Scientist: The target is a DUF6894 domain-containing protein from Hyphomicrobiales: MPRYFLHIRDRDGFTEDAEGAEFEGLAQAVAAAIVGARDILAEQIEEGRPLDGDRIEICDEGGALVETVRFADIVEIKPSFRRY

The starting antibody Fv is: VH: EVQLVESGGGLVQPGGSLRLSCAASGFTNSRYSDHWVRQSPGKGLEWVARINSYDGTTRYADSVKGRFTISADTSKNTAYLQMNSLRAEDTAIYYCSRELINSPFGRVYWGQGTLVTVSS VL: DIQMTQSPILLSASVGDRVTITCRASQDIRKRLAWYQQRTNGSPRLLIYSADRLRSGVPSRFSGSRSGTDFTLTISSLQPEDIADYYCQQSRGHTYTFGAGTKVEIK

Folding the sequences together gives this model.
């Protein structure tokens, strides 16, 4: 099974996934990244921490960037609710 | 490649003080929490304290609150546990652990432990 | 504090047996539960994170599950190298809490 590396970019840094994980294919790696991003965001909200992540970069074994999952695409806050 | 190494354990009398160090190497810049977890001889694991690397937030187990202080020097990639007013029940192997925050793969790393013995 | 009640304390089984260890949390911890293995003279090793996700490099015979506040670690076919102590750990509360541990041995 192919191995993918899910690196995390935030406002001030980069968290390398040096170990990676095996997936049936890229679609499964993307699904795992989406689930992981949701878990990260949920924990940050519950702990009152800043939501300062930008994206998960999915790289293959050769180091090529093959897909990106942006945190902004996981959650959307619509400003119109704040004016009430 | 990544490694955590505890040091500073030893024999100390009740009421004494000791400072443990956890030196990290091979880690890239990231957001993480450093933890101390202890294990008394022949017993289970007990979480002791944590510190967030990027905002300095700390938390403590009730059994050590007021006596132990966790701290970090991020420029040296090292966490510390200052242990004051030590008691016999603090006798344990002390592990440090690093939990990478914002990691989708459960990236948690452990050191080998350092022994603290509190005895007359 | 959130208490984790782990059972059994001691588990004896034969090679090839299906083994189940349970933890019950004293309150809702969502999926913030990890399972650790600790061999004699070893440091804790993460097996399962987020209740049911297998850590990379851990054999697929290990699995985790959740039903409400009840959490289960399963070893589908016990191997000799699985002789160890096992701990659950919650990470939902202000303080983290370990279960009391389960010693697994071959009979």

How does it sit?

Colleague: Every structure and effect here is predicted; none comes from binding measurements. Numbering is sequential along each chain, and residues without a VH or VL label are the target's. The third VH loop lays Pro104 and Phe105 of VH against a hydrophobic patch around Leu6. Arginines from both chains pair with the surrounding acids, including Asp17, Glu19, Asp39, Glu43 and Glu46.

Scientist: Take VH Tyr54 to Arg and VH Asn102 to Arg. The tyrosine hydrogen-bonds to Arg49; the asparagine touches Ile40 and Gln44. What happens to engagement?

Colleague: It is predicted to strengthen, making this the working design. VH Arg54 has no steady partner. VH Arg102 keeps the old contacts, adds Thr15, and forms salt bridges with Asp10 and Asp52. Its reach and charge probably help, though neither replacement is tested alone.

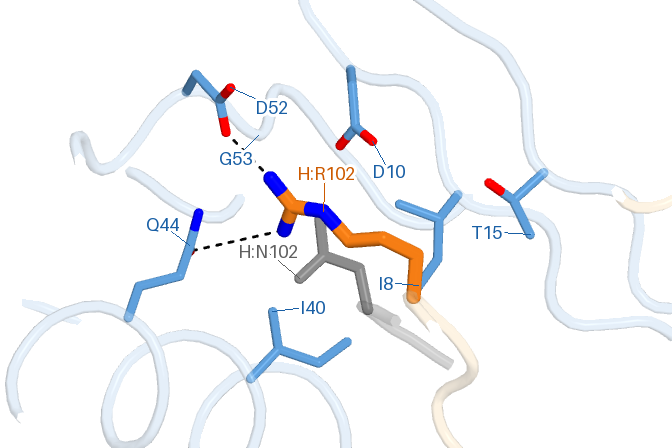
VH Asn102 to Arg near Asp10, Ile40 and Asp52, with the old side chain gray, the new one orange and target residues blue. Throughout, dashed lines are the polar contacts of just the one model drawn; the description keeps to bonds found in a majority of the models.

Scientist: Evaluate VH Arg102 to Asn, VH Ser103 to Ala and VH Phe105 to Asp. Besides the arginine's bridges, the serine grazes Ile8 and Ile40, and the phenylalanine contacts Leu6, Asp17, Ala21 and Phe23.

Colleague: Predicted affinity falls sharply, with no reliable placement. The bridges are removed, and aspartate probably suits neither the hydrophobic patch nor nearby Asp17.

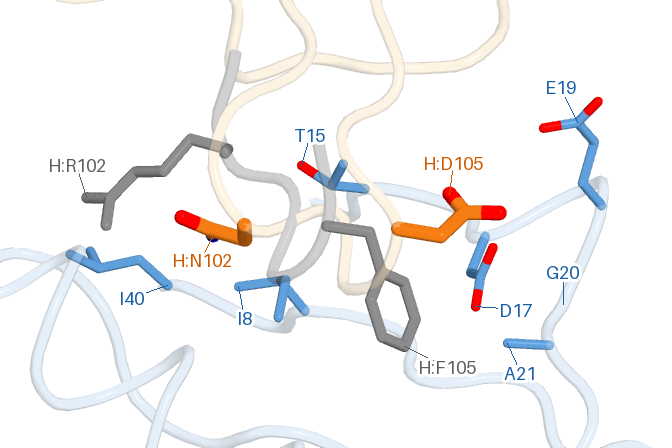
VH Arg102 to Asn and VH Phe105 to Asp, with Thr15, Asp17, Ala21 and Ile40.

Scientist: Should I prioritize VH Arg54 to Ser with VL Arg30 to Tyr? Only the latter arginine has a steady partner, Glu46.

Colleague: No particular reason; predicted binding is about the same, and the working design stays. The serine is unengaged and the tyrosine brushes Ala42. That bridge looks dispensable, perhaps because VL Arg92 also reaches Glu46.

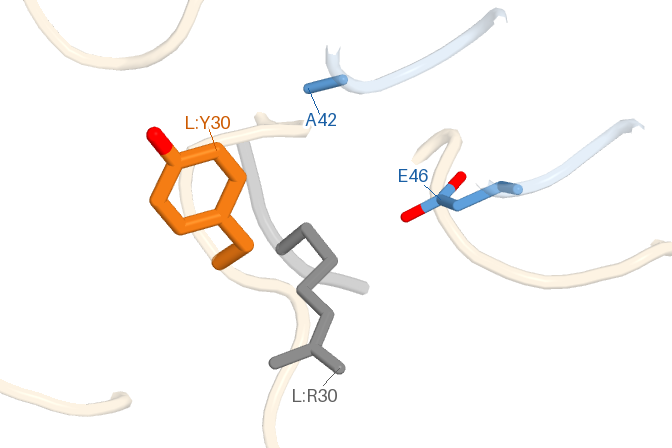
VL Arg30 to Tyr, with Ala42 and Glu46.

Scientist: Predict VH Asn29 to Arg, VH Ser103 to Arg and VL Arg55 to Lys. They respectively graze Thr15 and Glu16, graze Ile8 and Ile40, and pair with Glu19.

Colleague: Probably weaker engagement, so none is kept. VH Arg29 reaches Phe14, VH Arg103 bridges Asp17, and the lysine retains Glu19. However, VH Phe105 loses Asp17 and VH Arg102 nears positively charged Arg49, which may offset the gains.

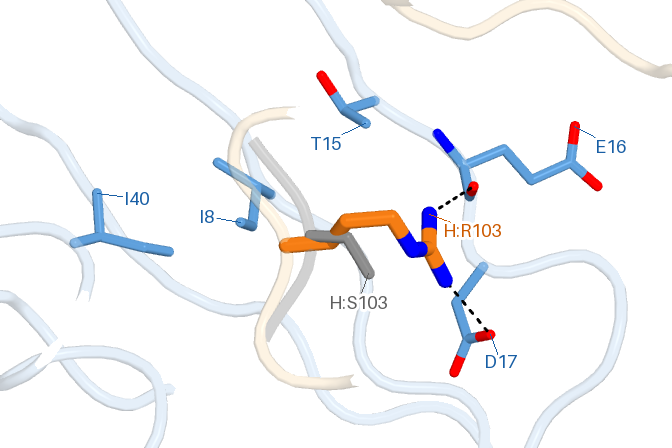
VH Ser103 to Arg, with Ile8, Glu16 and Asp17.

Scientist: How do VH Arg31 to Ser, VH Ile101 to Ser and VL Arg53 to Tyr affect affinity? Their present partners are Asp10, Thr15 faintly, and Val35 plus Asp39.

Colleague: Computed affinity decreases, and they are dropped. The Thr15 and Val35 contacts survive, but both salt bridges vanish, the likely cost.

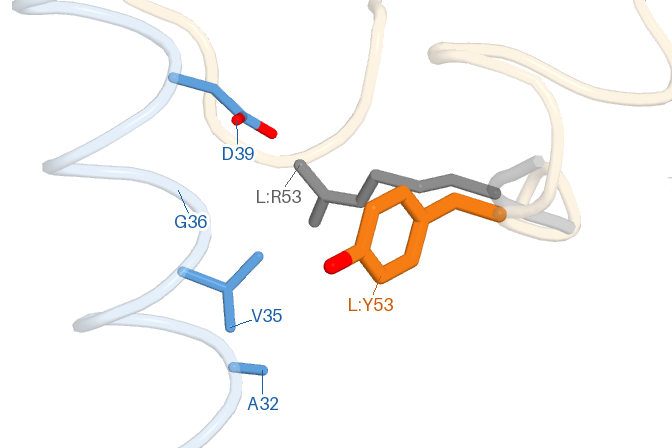
VL Arg53 to Tyr, with Val35 and Asp39.

Scientist: Is VH Thr28 to Val, VH Arg107 to Lys and VL Lys31 to Tyr worth making? The threonine hydrogen-bonds to Glu16, the arginine holds Asp17, Glu19 and the Gly20 backbone, and VL Lys31 is unengaged.

Colleague: No; predicted binding falls steeply, leaving no trustworthy pose. Lysine keeps the charge but lacks arginine's flat, multiply bonding head. That may matter, though blame cannot be assigned.

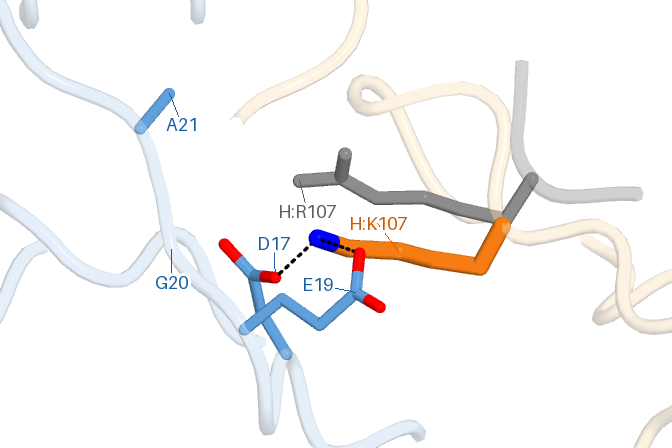
VH Arg107 to Lys, with Asp17, Glu19 and Gly20.

Scientist: What follows from VH Arg31 to Tyr, VH Arg102 to Thr and VL Arg53 to Trp? These arginines bridge Asp10, Asp10 plus Asp52, and Asp39.

Colleague: Probably much weaker engagement. The tyrosine bonds to Gln44, the threonine meets Ile8 and Thr15, and the tryptophan meets Ala32. VH Arg54 picks up Asp10, apparently too little to replace the lost charge pairs.

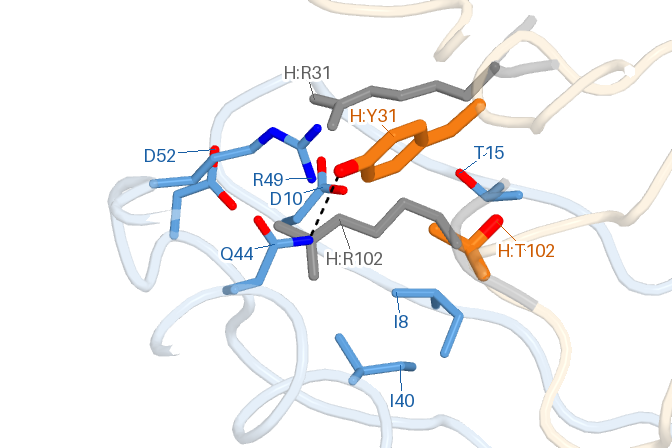
VH Arg102 to Thr and VH Arg31 to Tyr, with Asp10, Gln44 and Asp52.

Scientist: Evaluate VH Thr28 to Arg, VH Arg107 to Asp and VL Arg53 to Leu, at the Glu16, Asp17–Glu19 and Asp39 contacts.

Colleague: Expected affinity drops heavily, and no dependable complex emerges. Aspartate would face two acids that probably repel it, and leucine cannot pair with Asp39.

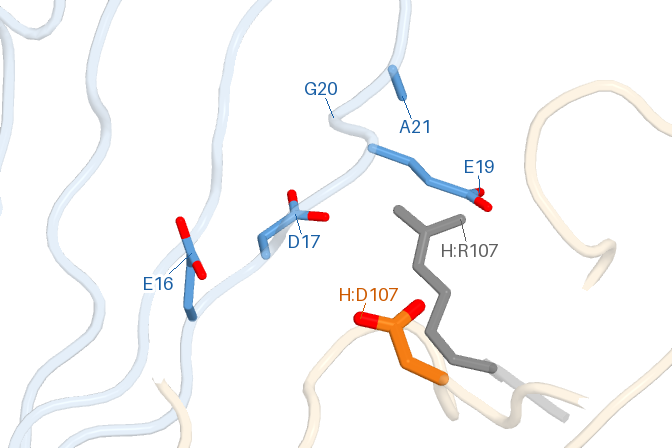
VH Arg107 to Asp, with Asp17, Glu19 and Gly20.

Scientist: Should I favor VH Ile101 to Leu with VL Arg92 to Tyr? The isoleucine skims Thr15; the arginine bridges Glu46.

Colleague: Not particularly; modelled binding is essentially unchanged, so neither is adopted. The leucine disengages and the tyrosine just brushes Glu46. VH Arg31 gains Asp52, which may compensate, but again one Glu46 bridge seems expendable.

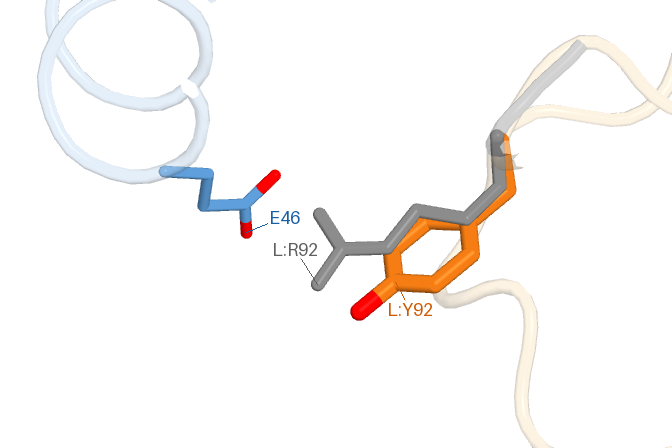
VL Arg92 to Tyr beside Glu46.

Scientist: Predict VH Ser103 to Ile, VH Phe105 to Tyr and VH Arg107 to Gln. The old residues graze Ile8, cover the Leu6 patch and bridge Asp17 and Glu19.

Colleague: Probably far weaker engagement. The isoleucine meets Thr15, the tyrosine retains Leu6, and both tyrosine and glutamine hydrogen-bond to Asp17. Neutral bonds seem a poor substitute for the arginine's network.

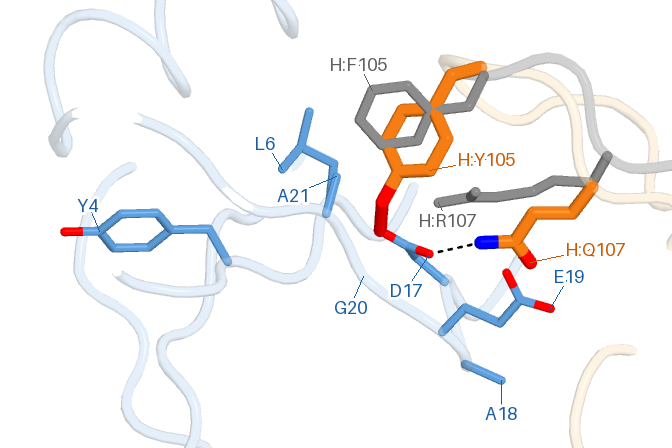
VH Phe105 to Tyr and VH Arg107 to Gln, with Leu6, Asp17 and Glu19.

Scientist: And affinity with VH Arg31 to Tyr, VH Arg102 to Asn and VH Arg107 to Asn? Together those arginines engage Asp10, Asp52, Asp17 and Glu19.

Colleague: It is predicted to fall greatly, with no credible binding arrangement. Neutralizing the partners of both acidic clusters is the likely cause.

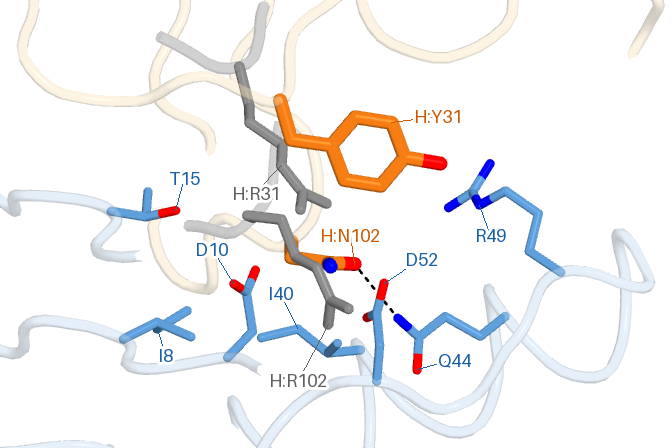
VH Arg102 to Asn and VH Arg31 to Tyr, with Asp10, Gln44 and Asp52.

Scientist: Would you prioritize just VH Arg31 to Tyr and VL Arg53 to Tyr, at the Asp10 and Asp39 bridges?

Colleague: No; predicted binding falls. The VH tyrosine only skims Asp10, Asp12 and Thr15, while the VL tyrosine keeps Val35. Losing this pair of bridges has now hurt twice, suggesting at least one matters.

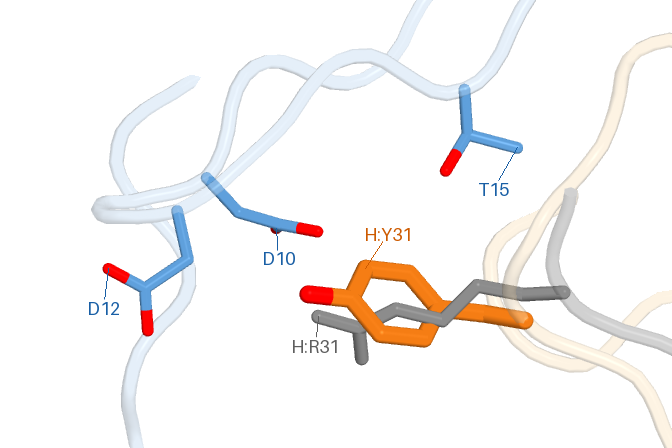
VH Arg31 to Tyr, with Asp10, Asp12 and Thr15.

Scientist: Predict VH Ser33 to Tyr, VH Ser53 to Ala and VH Phe105 to Leu. Neither serine has a steady contact; the ring spans Leu6, Asp17, Ala21 and Phe23.

Colleague: Probably stronger engagement, and this variant becomes the working design. The tyrosine and alanine stay unengaged, and the leucine contacts only Leu6. VH Pro104 gains Gly36 and Ile56, and VH Arg31 gains Asp12. A smaller hydrophobic residue may let the loop settle better, though the other replacements could contribute.

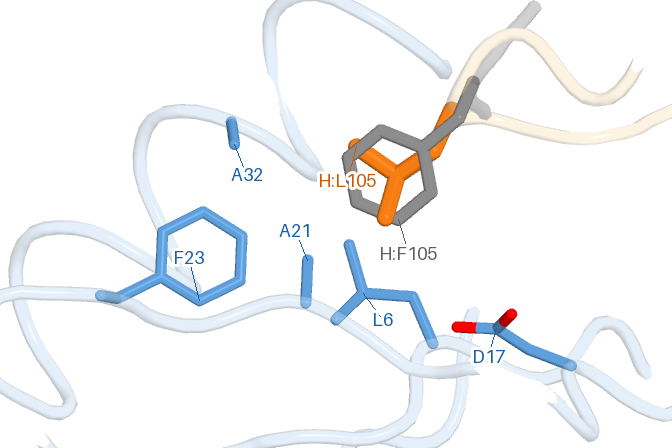
VH Phe105 to Leu, with Leu6, Ala21 and Phe23.

Scientist: Evaluate VH Pro104 to Trp, VL Ser50 to Ile and VL Arg55 to Gln. The proline nestles against Leu6, Ile8, Gly36 and Ile56, the serine bonds to Asp39, and the arginine bridges Glu19.

Colleague: Computed affinity decreases drastically, without a convincing pose. Tryptophan may overfill the proline's niche, while two acids lose their partners' polar or charged groups.

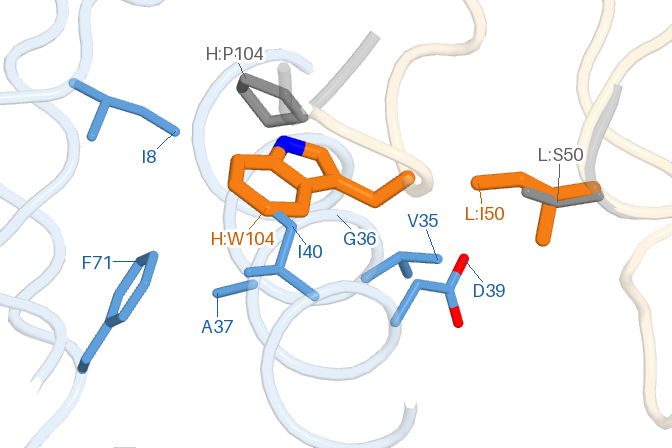
VH Pro104 to Trp and VL Ser50 to Ile, laid onto the earlier pose, with Ile8, Gly36 and Asp39.

Scientist: Should I make VH Arg107 to Lys, VH Tyr109 to Phe and VL Ser56 to Phe? The arginine holds Asp17, Glu19 and Gly20, the tyrosine bonds to Glu19, and the serine touches Ala21.

Colleague: No; predicted binding falls a long way. Lysine keeps the bridges and backbone bond but no longer lies against Glu19. VH Phe109 touches Glu19 without hydrogen-bonding, and VL Phe56 adds Phe23. A looser grip on Glu19 is plausible, though the contacts hardly explain so large a drop.

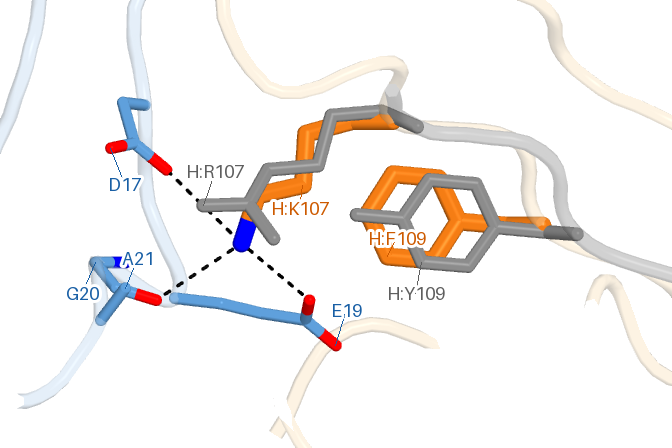
VH Arg107 to Lys and VH Tyr109 to Phe, with Asp17, Glu19 and Gly20.

Scientist: What about engagement with VH Thr28 to Asn, VH Arg54 to His and VL Ser56 to Thr? They currently bond to Glu16, bridge Asp12 and touch Ala21.

Colleague: It is predicted to strengthen, so this becomes the working design. The asparagine grazes Glu16, the histidine disengages, and the threonine keeps Ala21. VH Asn29 now meets Phe14, and it and VH Ser30 bond to the Glu16 backbone. That neighboring fit may outweigh the lost contacts.

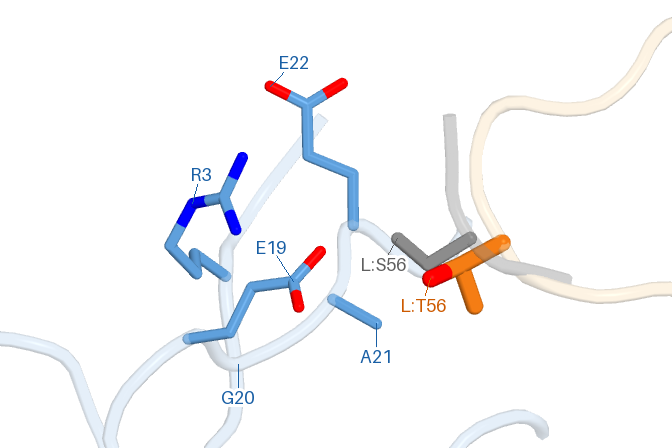
VL Ser56 to Thr, with Glu19, Gly20 and Ala21.

Scientist: Evaluate VH Arg31 to Met, VH Arg102 to Tyr and VL Arg32 to Tyr. These arginines now bridge Asp10, Asp10 plus Asp54, and Glu43.

Colleague: Predicted affinity decreases sharply, and the binder sits differently. The methionine moves to Phe23 and Ala32, the VH tyrosine to Leu6 and Asp17, and the VL tyrosine toward Glu16. Those charges probably helped orient the antibody.

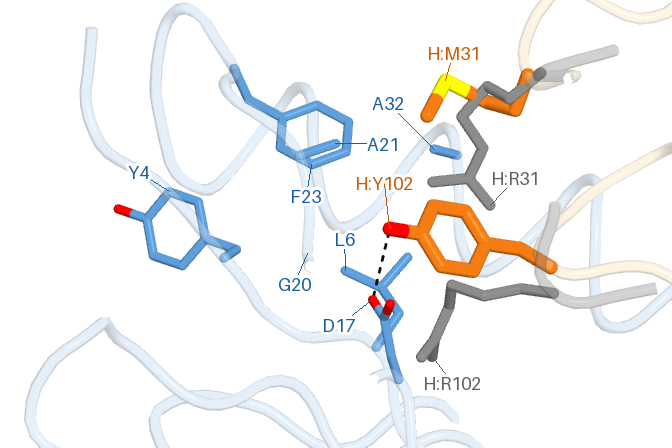
VH Arg102 to Tyr and VH Arg31 to Met, with the old binder laid onto the new pose, near Leu6, Asp17 and Phe23.

Scientist: Which design is best overall?

Colleague: The working design, predicted to bind far better than the start, with a confidently modelled interface. It carries Asn28, Tyr33, Ala53, His54, Arg102 and Leu105 in VH, and Thr56 in VL.

Its sequence is: VH: EVQLVESGGGLVQPGGSLRLSCAASGFNNSRYYDHWVRQSPGKGLEWVARINAHDGTTRYADSVKGRFTISADTSKNTAYLQMNSLRAEDTAIYYCSRELIRSPLGRVYWGQGTLVTVSS VL: DIQMTQSPILLSASVGDRVTITCRASQDIRKRLAWYQQRTNGSPRLLIYSADRLRTGVPSRFSGSRSGTDFTLTISSLQPEDIADYYCQQSRGHTYTFGAGTKVEIK

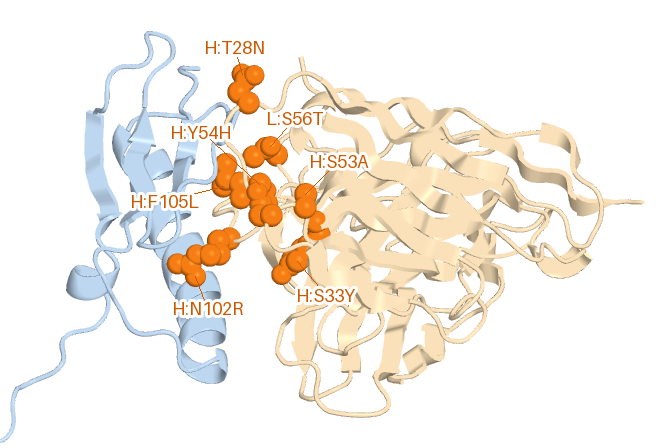
The final complex, target pale blue and binder pale orange, with side chains that differ from the start as orange spheres.

Scientist: What does this target want from a binder?

Colleague: The predictions favor a compact hydrophobic center, VH Pro104 and VH Leu105 against Leu6, Ile8 and Ile56, ringed by arginines. VH Arg107 serves Asp17 and Glu19, VH Arg102 and VH Arg31 serve Asp10, VL Arg53 serves Asp39, and VL Arg32 serves Glu43. They also favor the VH Tyr109 bond to Glu19 and backbone bonds around Glu16. Either Glu46 arginine appears replaceable.

They disfavor acids in the third VH loop, bulk at VH position 104, neutralizing the main arginines, and even lysine at VH position 107. Extra positive charge is not automatically helpful. Because the replacements came in groups, each position's role remains an inference.